# Reading an Interface Swap by Swap: A Minibinder for Carbon Monoxide Dehydrogenase

The target is bacterial carbon monoxide dehydrogenase, possibly just one domain of it: MKIEGSFTLEAPIRTVWDYLLNIEEMSQCIPGVSALETIDTKSYRGELQIKVGPIKAAFGGTVTLLELEPPHRLVAEIVADDRRNASQVKATFTSILKSLADGTEVTYTIDANVRGRLAQFGQAVAQSTAKKMAAAFGSCMQEKIDAGEAA

The starting minibinder, which serves as the first reference: SPATALAAAASLERFDRRYARKLSPFDRQALRFYARMLRRAARNGDGNIPKLLRQGARNVGKIKRDPRSTVSQADVDRFLERFIRRYLRRR

Every structure and every binding outcome below is computed, not measured.

## 1. Y to K at position 34

The likely effect of Y34K is that binding gets much weaker, so the reference stays as it is. Y34 sits on the binder's helix 2, where its ring lies against the target's loop residue P12. With lysine, the model no longer places the binder confidently, so no new contact can be read. A flexible, charged chain is probably a poor substitute for an aromatic ring against proline.

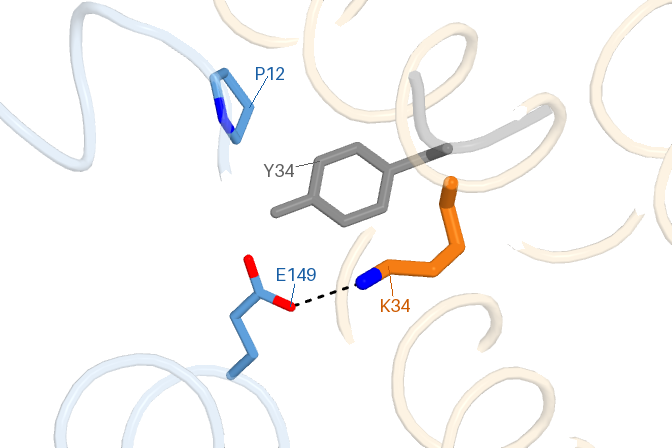
Y34K, with the old side chain in gray, the new one in orange and the target's P12 and E149 in blue. In every panel, a dashed line is a polar contact in that particular model; a bond that most other predictions lack is treated as absent in the text.

## 2. Q to I at position 55

After this swap, the binder is expected to show parity in affinity with the reference, which is kept. On helix 3, Q55 hydrogen-bonds through its side chain to the backbone of the target's D146 and rests against E149 and A150. I55 gives up the hydrogen bond but keeps both packing contacts. Retained packing may offset the lost polar contact.

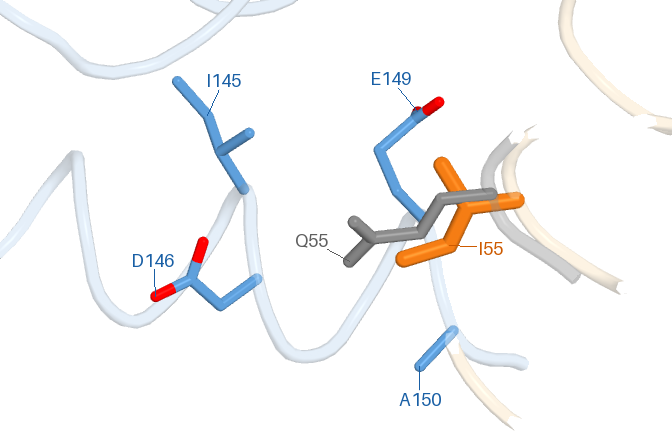
Q55I beside the target's I145, D146, E149 and A150.

## 3. F to I at position 33, Q to K at position 55, R to K at position 58

The complex between the target and this triple variant is predicted to bind more tightly than the reference, and all three swaps are carried forward. On helix 2, F33 touches the target's E10, A11, P12 and D102; I33 gives up E10, keeps the other three and adds G103. Nearby, the binder's M37 now reaches E10. On helix 3, the side chain of K55 hydrogen-bonds to the backbone of I145 and D146, while K58 only grazes E149 and loses R58's bond to the backbone of A151. The smaller I33 may fit this patch well, but the swaps come together and none can claim the gain.

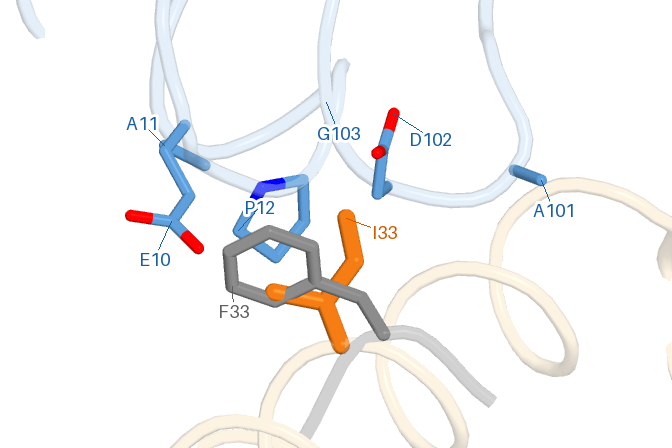
F33I beside the target's E10, A11, P12, A101, D102 and G103.

## 4. R to I at position 54

The likely effect of R54I is that binding gets neither stronger nor weaker, so the reference keeps its arginine. In this reference, R54 on helix 3 makes only slight contact with the target's A150, and I54 does the same. A side chain with so little to do here probably has little to lose.

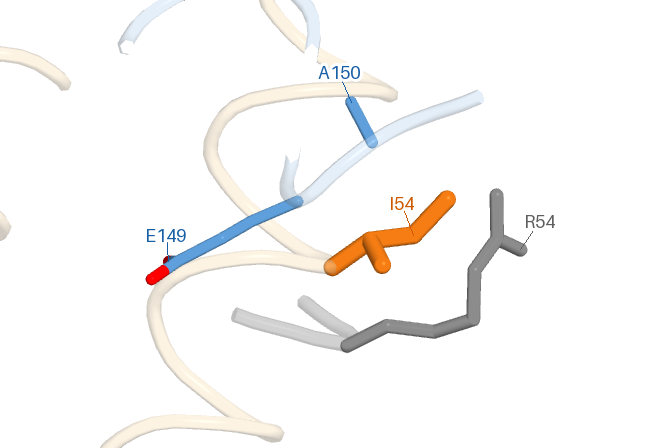
R54I beside the target's E149 and A150.

## 5. Y to M at position 34

After this swap, the binder is expected to show a large loss in affinity relative to the reference, which keeps Y34. The tyrosine again packs against the target's P12, and the methionine variant has no reliable placement on the target. Methionine is greasy and flexible, so hydrophobic character alone does not seem to replace tyrosine here.

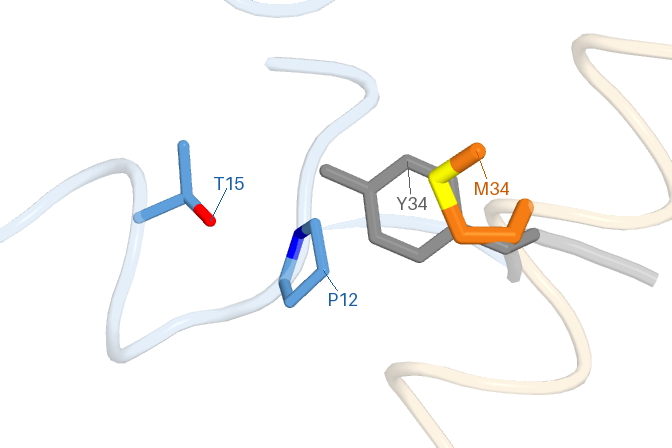
Y34M beside the target's P12 and T15.

## 6. R to D at position 40

The complex between the target and the R40D variant is predicted to bind far less tightly than the reference, so R40 stays. This helix 2 arginine forms a salt bridge with the target's E10. Aspartate reverses the charge and would set negative against negative, a likely reason the modelled complex loses its confident arrangement.

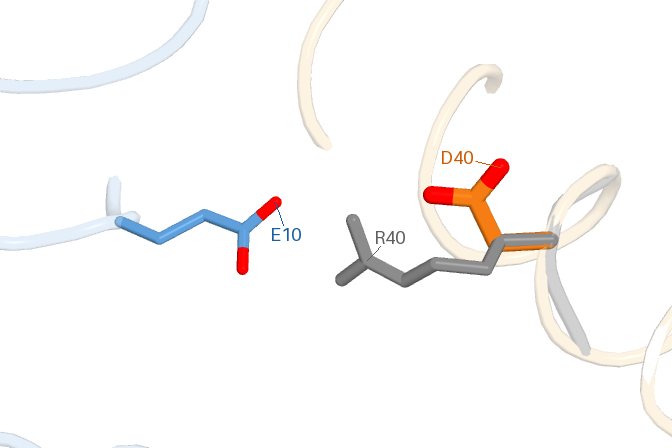
R40D, laid onto the earlier design's pose, beside the target's E10.

## 7. D to N at position 27

The likely effect of D27N is that binding gets weaker, though not drastically, and D27 is retained. This helix 2 residue has no lasting contact with the target even before the swap, and the variant's own placement is uncertain. Asparagine is similar in size but uncharged. The contacts do not explain the loss.

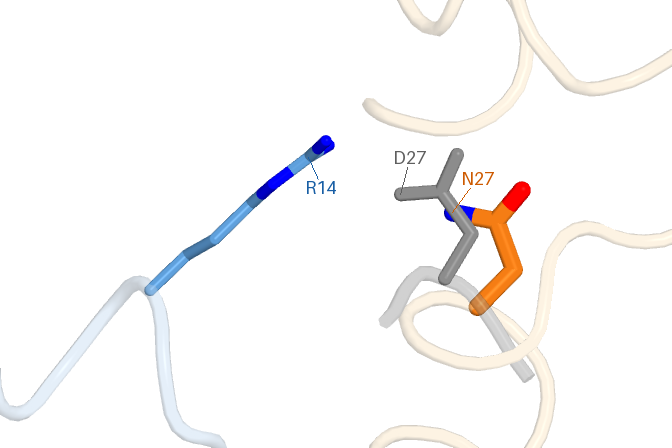
D27N, with the target's R14 drawn.

## 8. Y to F at position 34

After this swap, the binder is expected to show a large loss in affinity relative to the reference, and Y34 stays. Phenylalanine keeps the ring that faces the target's P12 and removes only the hydroxyl, yet the binding arrangement becomes uncertain. The hydroxyl therefore seems to matter, although the reference's contact with P12 does not show how.

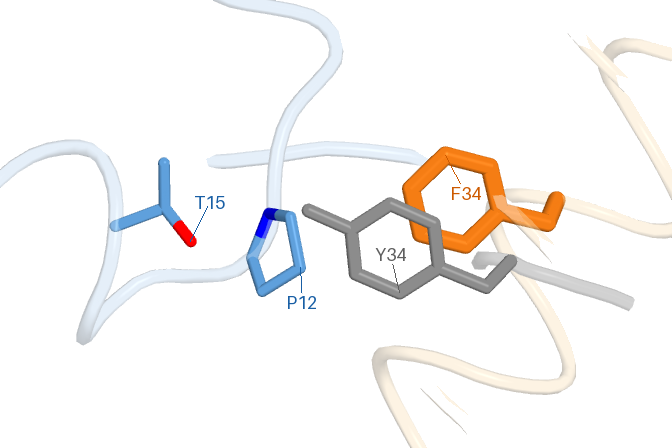
Y34F beside the target's P12 and T15.

## 9. F to L at position 26, D to E at position 27, R to H at position 36

The complex between the target and this triple variant is predicted to bind far less tightly than the reference, and none of the swaps is kept. All three lie on helix 2. F26 packs against the target's I13, R14, P71 and H72, R36 lies against D102, and D27 has no steady contact. None of the replacements can be placed with confidence. Losing the aromatic ring at 26 may contribute, but the swaps cannot be separated.

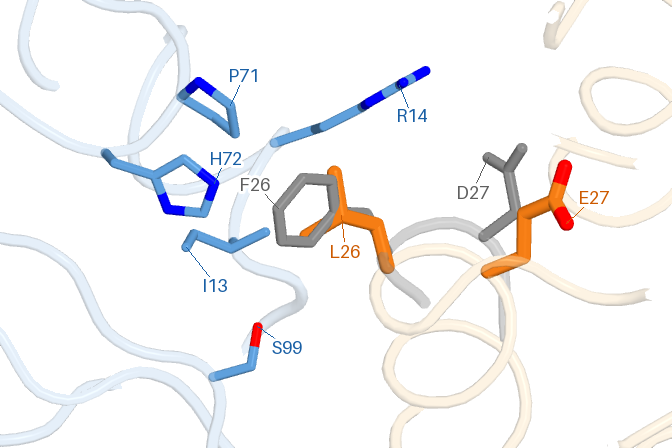
F26L and D27E beside the target's I13, R14, P71, H72 and S99.

## 10. Q to D at position 29, D to E at position 66, R to Q at position 68

The likely effect of these three swaps together is that binding gets much weaker, so the reference is unchanged. On helix 2, Q29 packs on the target's P12, I13 and S99, and its side chain hydrogen-bonds to the backbone of I13, L100 and G103. In the loop after helix 3, D66 pairs with the target's R14, while R68 has no steady contact. The variant's pose is unreliable. The shorter, charged D29 may disturb Q29's bonding, but the combination hides each swap's share.

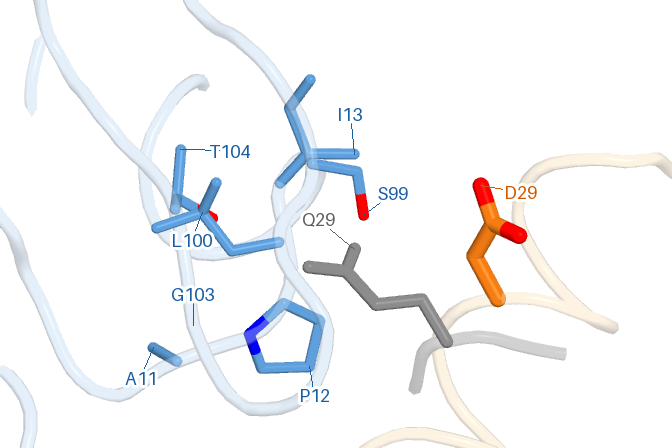
Q29D beside the target's A11, P12, I13, S99, L100, G103 and T104.

## 11. R to N at position 40

After this swap, the binder is expected to show a large loss in affinity relative to the reference, which holds on to R40. Asparagine is polar but neutral, so it cannot form the salt bridge that R40 makes with the target's E10. The model finds no dependable pose. Losing the positive charge, even without reversing it, is a plausible cause.

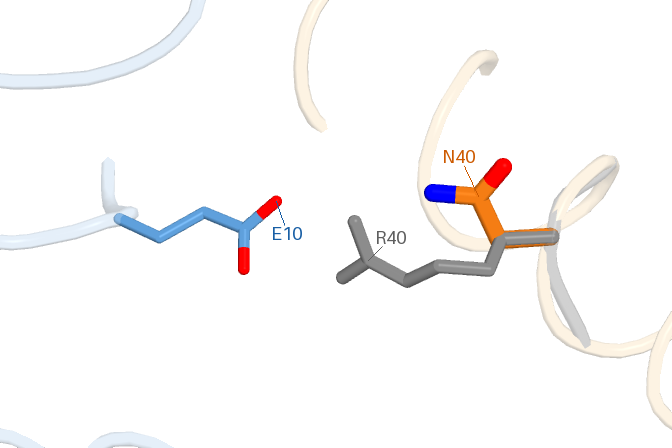
R40N, laid onto the earlier design's pose, beside the target's E10.

## 12. R to E at position 68

The complex between the target and the R68E variant is predicted to bind more tightly than the reference, and E68 is carried forward. R68, in the loop after helix 3, has no steady contact with the target. E68 forms a salt bridge with the target's R14, which D66 also engages. Replacing a positive charge with a negative one near an arginine probably turns repulsion into attraction.

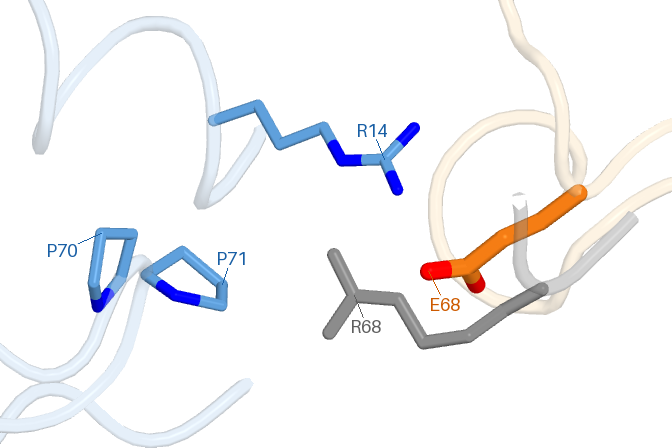
R68E beside the target's R14, P70 and P71.

## 13. Q to S at position 29, K to Y at position 55, E to K at position 68

The likely effect of this trio is that binding gets much weaker, and the reference stands. At stake are Q29's side-chain hydrogen bonds to the backbone of the target's I13, L100 and G103, K55's to the backbone of I145 and D146, and E68's salt bridge with R14. None can be confirmed in the variant, whose pose is uncertain. K68 restores a positive charge near R14, a likely handicap, but the blame cannot be divided.

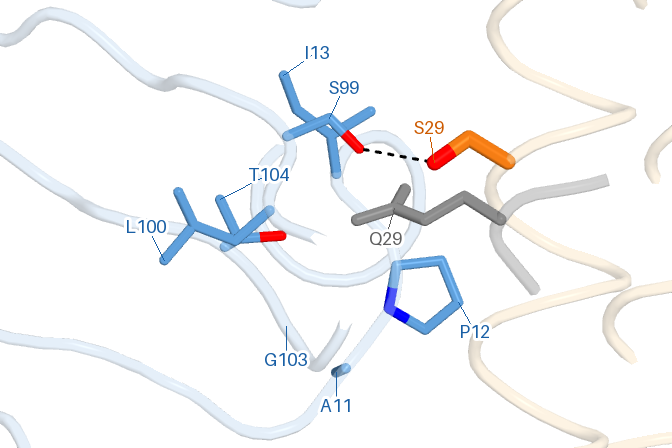
Q29S beside the target's A11, P12, I13, S99, L100, G103 and T104.

## 14. I to L at position 33, Y to F at position 34, D to S at position 66

After these swaps, the binder is expected to show a loss in affinity relative to the reference, which remains in place. Here the pose can still be read. L33 keeps all of I33's contacts, with the target's A11, P12, D102 and G103. F34 still packs on P12 and adds A151, but loses Y34's hydrogen bond to E149. S66 loses D66's salt bridge with R14. The missing polar contacts probably matter, in proportions this step cannot settle.

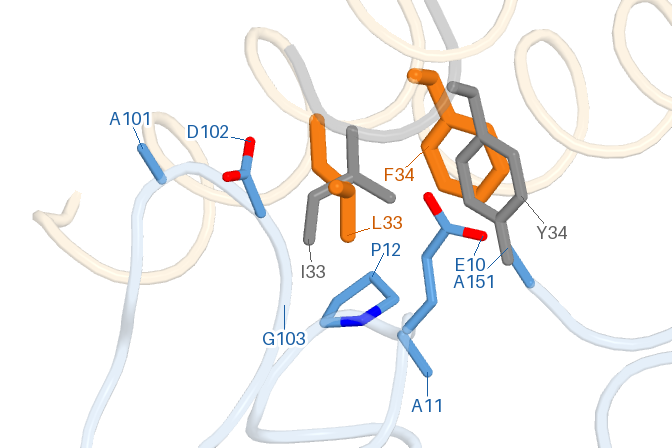
I33L and Y34F beside the target's E10, A11, P12, A101, D102, G103 and A151.

## 15. K to I at position 55

The complex between the target and the K55I variant is predicted to bind far more tightly than the reference, so I55 is carried forward. K55's side-chain hydrogen bonds to the backbone of I145 and D146 disappear; I55 packs on the target's D146, E149 and A150 instead. Around it, the binder's K51 now packs on D146, while the side chains of R54 and K58 hydrogen-bond to the backbone of A150 and G148. F26 loses H72. A compact hydrophobic residue here may let its neighbors engage better.

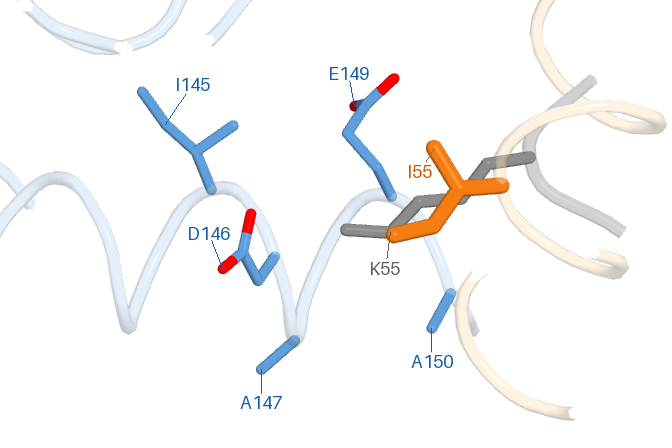
K55I beside the target's I145, D146, A147, E149 and A150.

## 16. R to W at position 40

The likely effect of R40W is that binding gets much weaker, and R40 stays in the reference. Tryptophan offers a large aromatic surface but no positive charge, so the salt bridge with the target's E10 has no replacement. The model gives no trustworthy pose. Bulk does not appear to compensate for charge at this position.

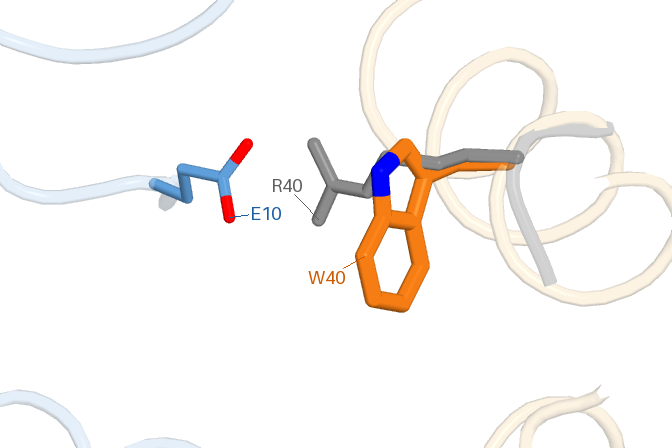
R40W, laid onto the earlier design's pose, beside the target's E10.

## 17. Q to N at position 29

After this swap, the binder is expected to show a large loss in affinity relative to the reference, which keeps Q29. Asparagine has the same amide group on a shorter side chain. Q29 packs on the target's P12 and S99 and hydrogen-bonds to the backbone of I13, L100 and G103; N29 has no settled pose. The amide alone seems insufficient, so side-chain length probably matters.

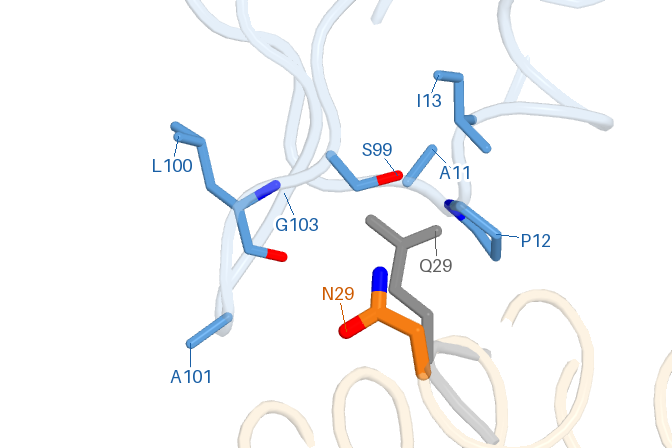
Q29N, laid onto the earlier design's pose, beside the target's A11, P12, I13, S99, L100, A101 and G103.

## 18. Y to F at position 34, R to V at position 36, I to K at position 55

The complex between the target and this triple variant is predicted to bind far less tightly than the reference, and all three swaps are dropped. Y34 packs on the target's P12, R36 on D102, and I55 on D146, E149 and A150. No replacement has a confident position. V36 gives up a positive charge beside D102, a possible contributor, but the individual effects remain mixed.

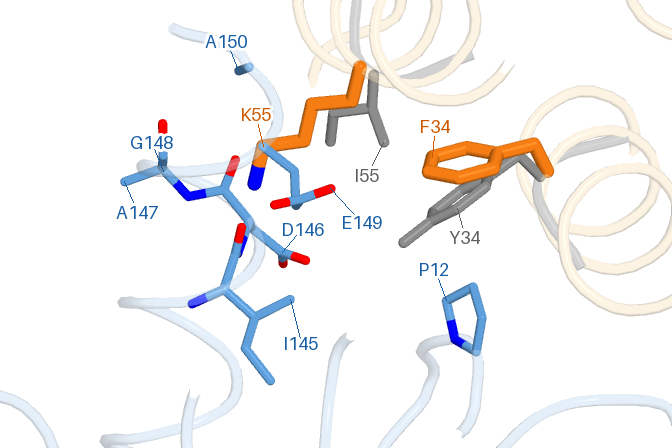
I55K and Y34F, laid onto the earlier design's pose, beside the target's P12, I145, D146, A147, G148, E149 and A150.

## The design that remains

The best design is the one from step 15, predicted to bind far more tightly than the start. It carries I33, I55, K58 and E68: SPATALAAAASLERFDRRYARKLSPFDRQALRIYARMLRRAARNGDGNIPKLLRIGAKNVGKIKRDPESTVSQADVDRFLERFIRRYLRRR

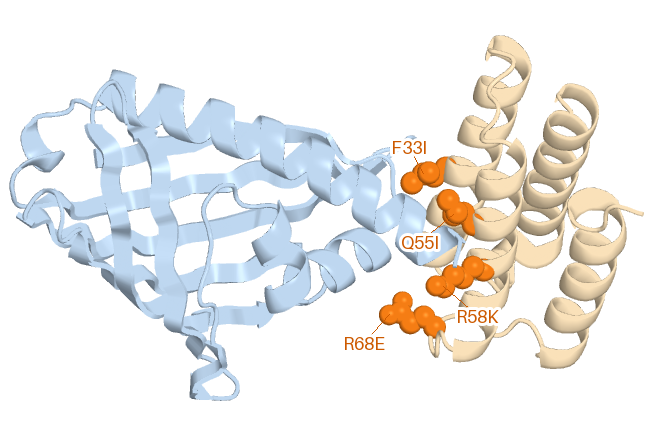
The whole final complex, with the target in pale blue, the binder in pale orange and the side chains that differ from the start as orange spheres.

## What this target wants from a binder

The predictions favor a helix 2 that meets the target's loop at E10 to P12 with specific side chains. Position 40 needs a positive charge facing E10: acidic, neutral polar and aromatic replacements all fail. Position 34 favors tyrosine, with both its ring and its hydroxyl; K, M and F each fail alone. Position 29 favors glutamine, whose length and amide suit the exposed backbone of I13, L100 and G103. Asparagine fails alone, while aspartate and serine fail only in combinations.

Position 33 accepts a branched hydrophobic residue, though isoleucine's own benefit is never isolated. F26 and R36 make contacts worth keeping, but their swaps are tested only in company. D27 is best left alone, for reasons the contacts do not reveal.

On helix 3, position 55 favors isoleucine over lysine against D146, E149 and A150. The advantage depends on context, since isoleucine merely matches glutamine in the starting design. In the loop beyond, position 68 wants a negative charge facing R14, and D66 probably helps there too. Avoid placing positive charge near R14 or negative charge near E10, and be wary of shortening or trimming side chains that already hold polar contacts.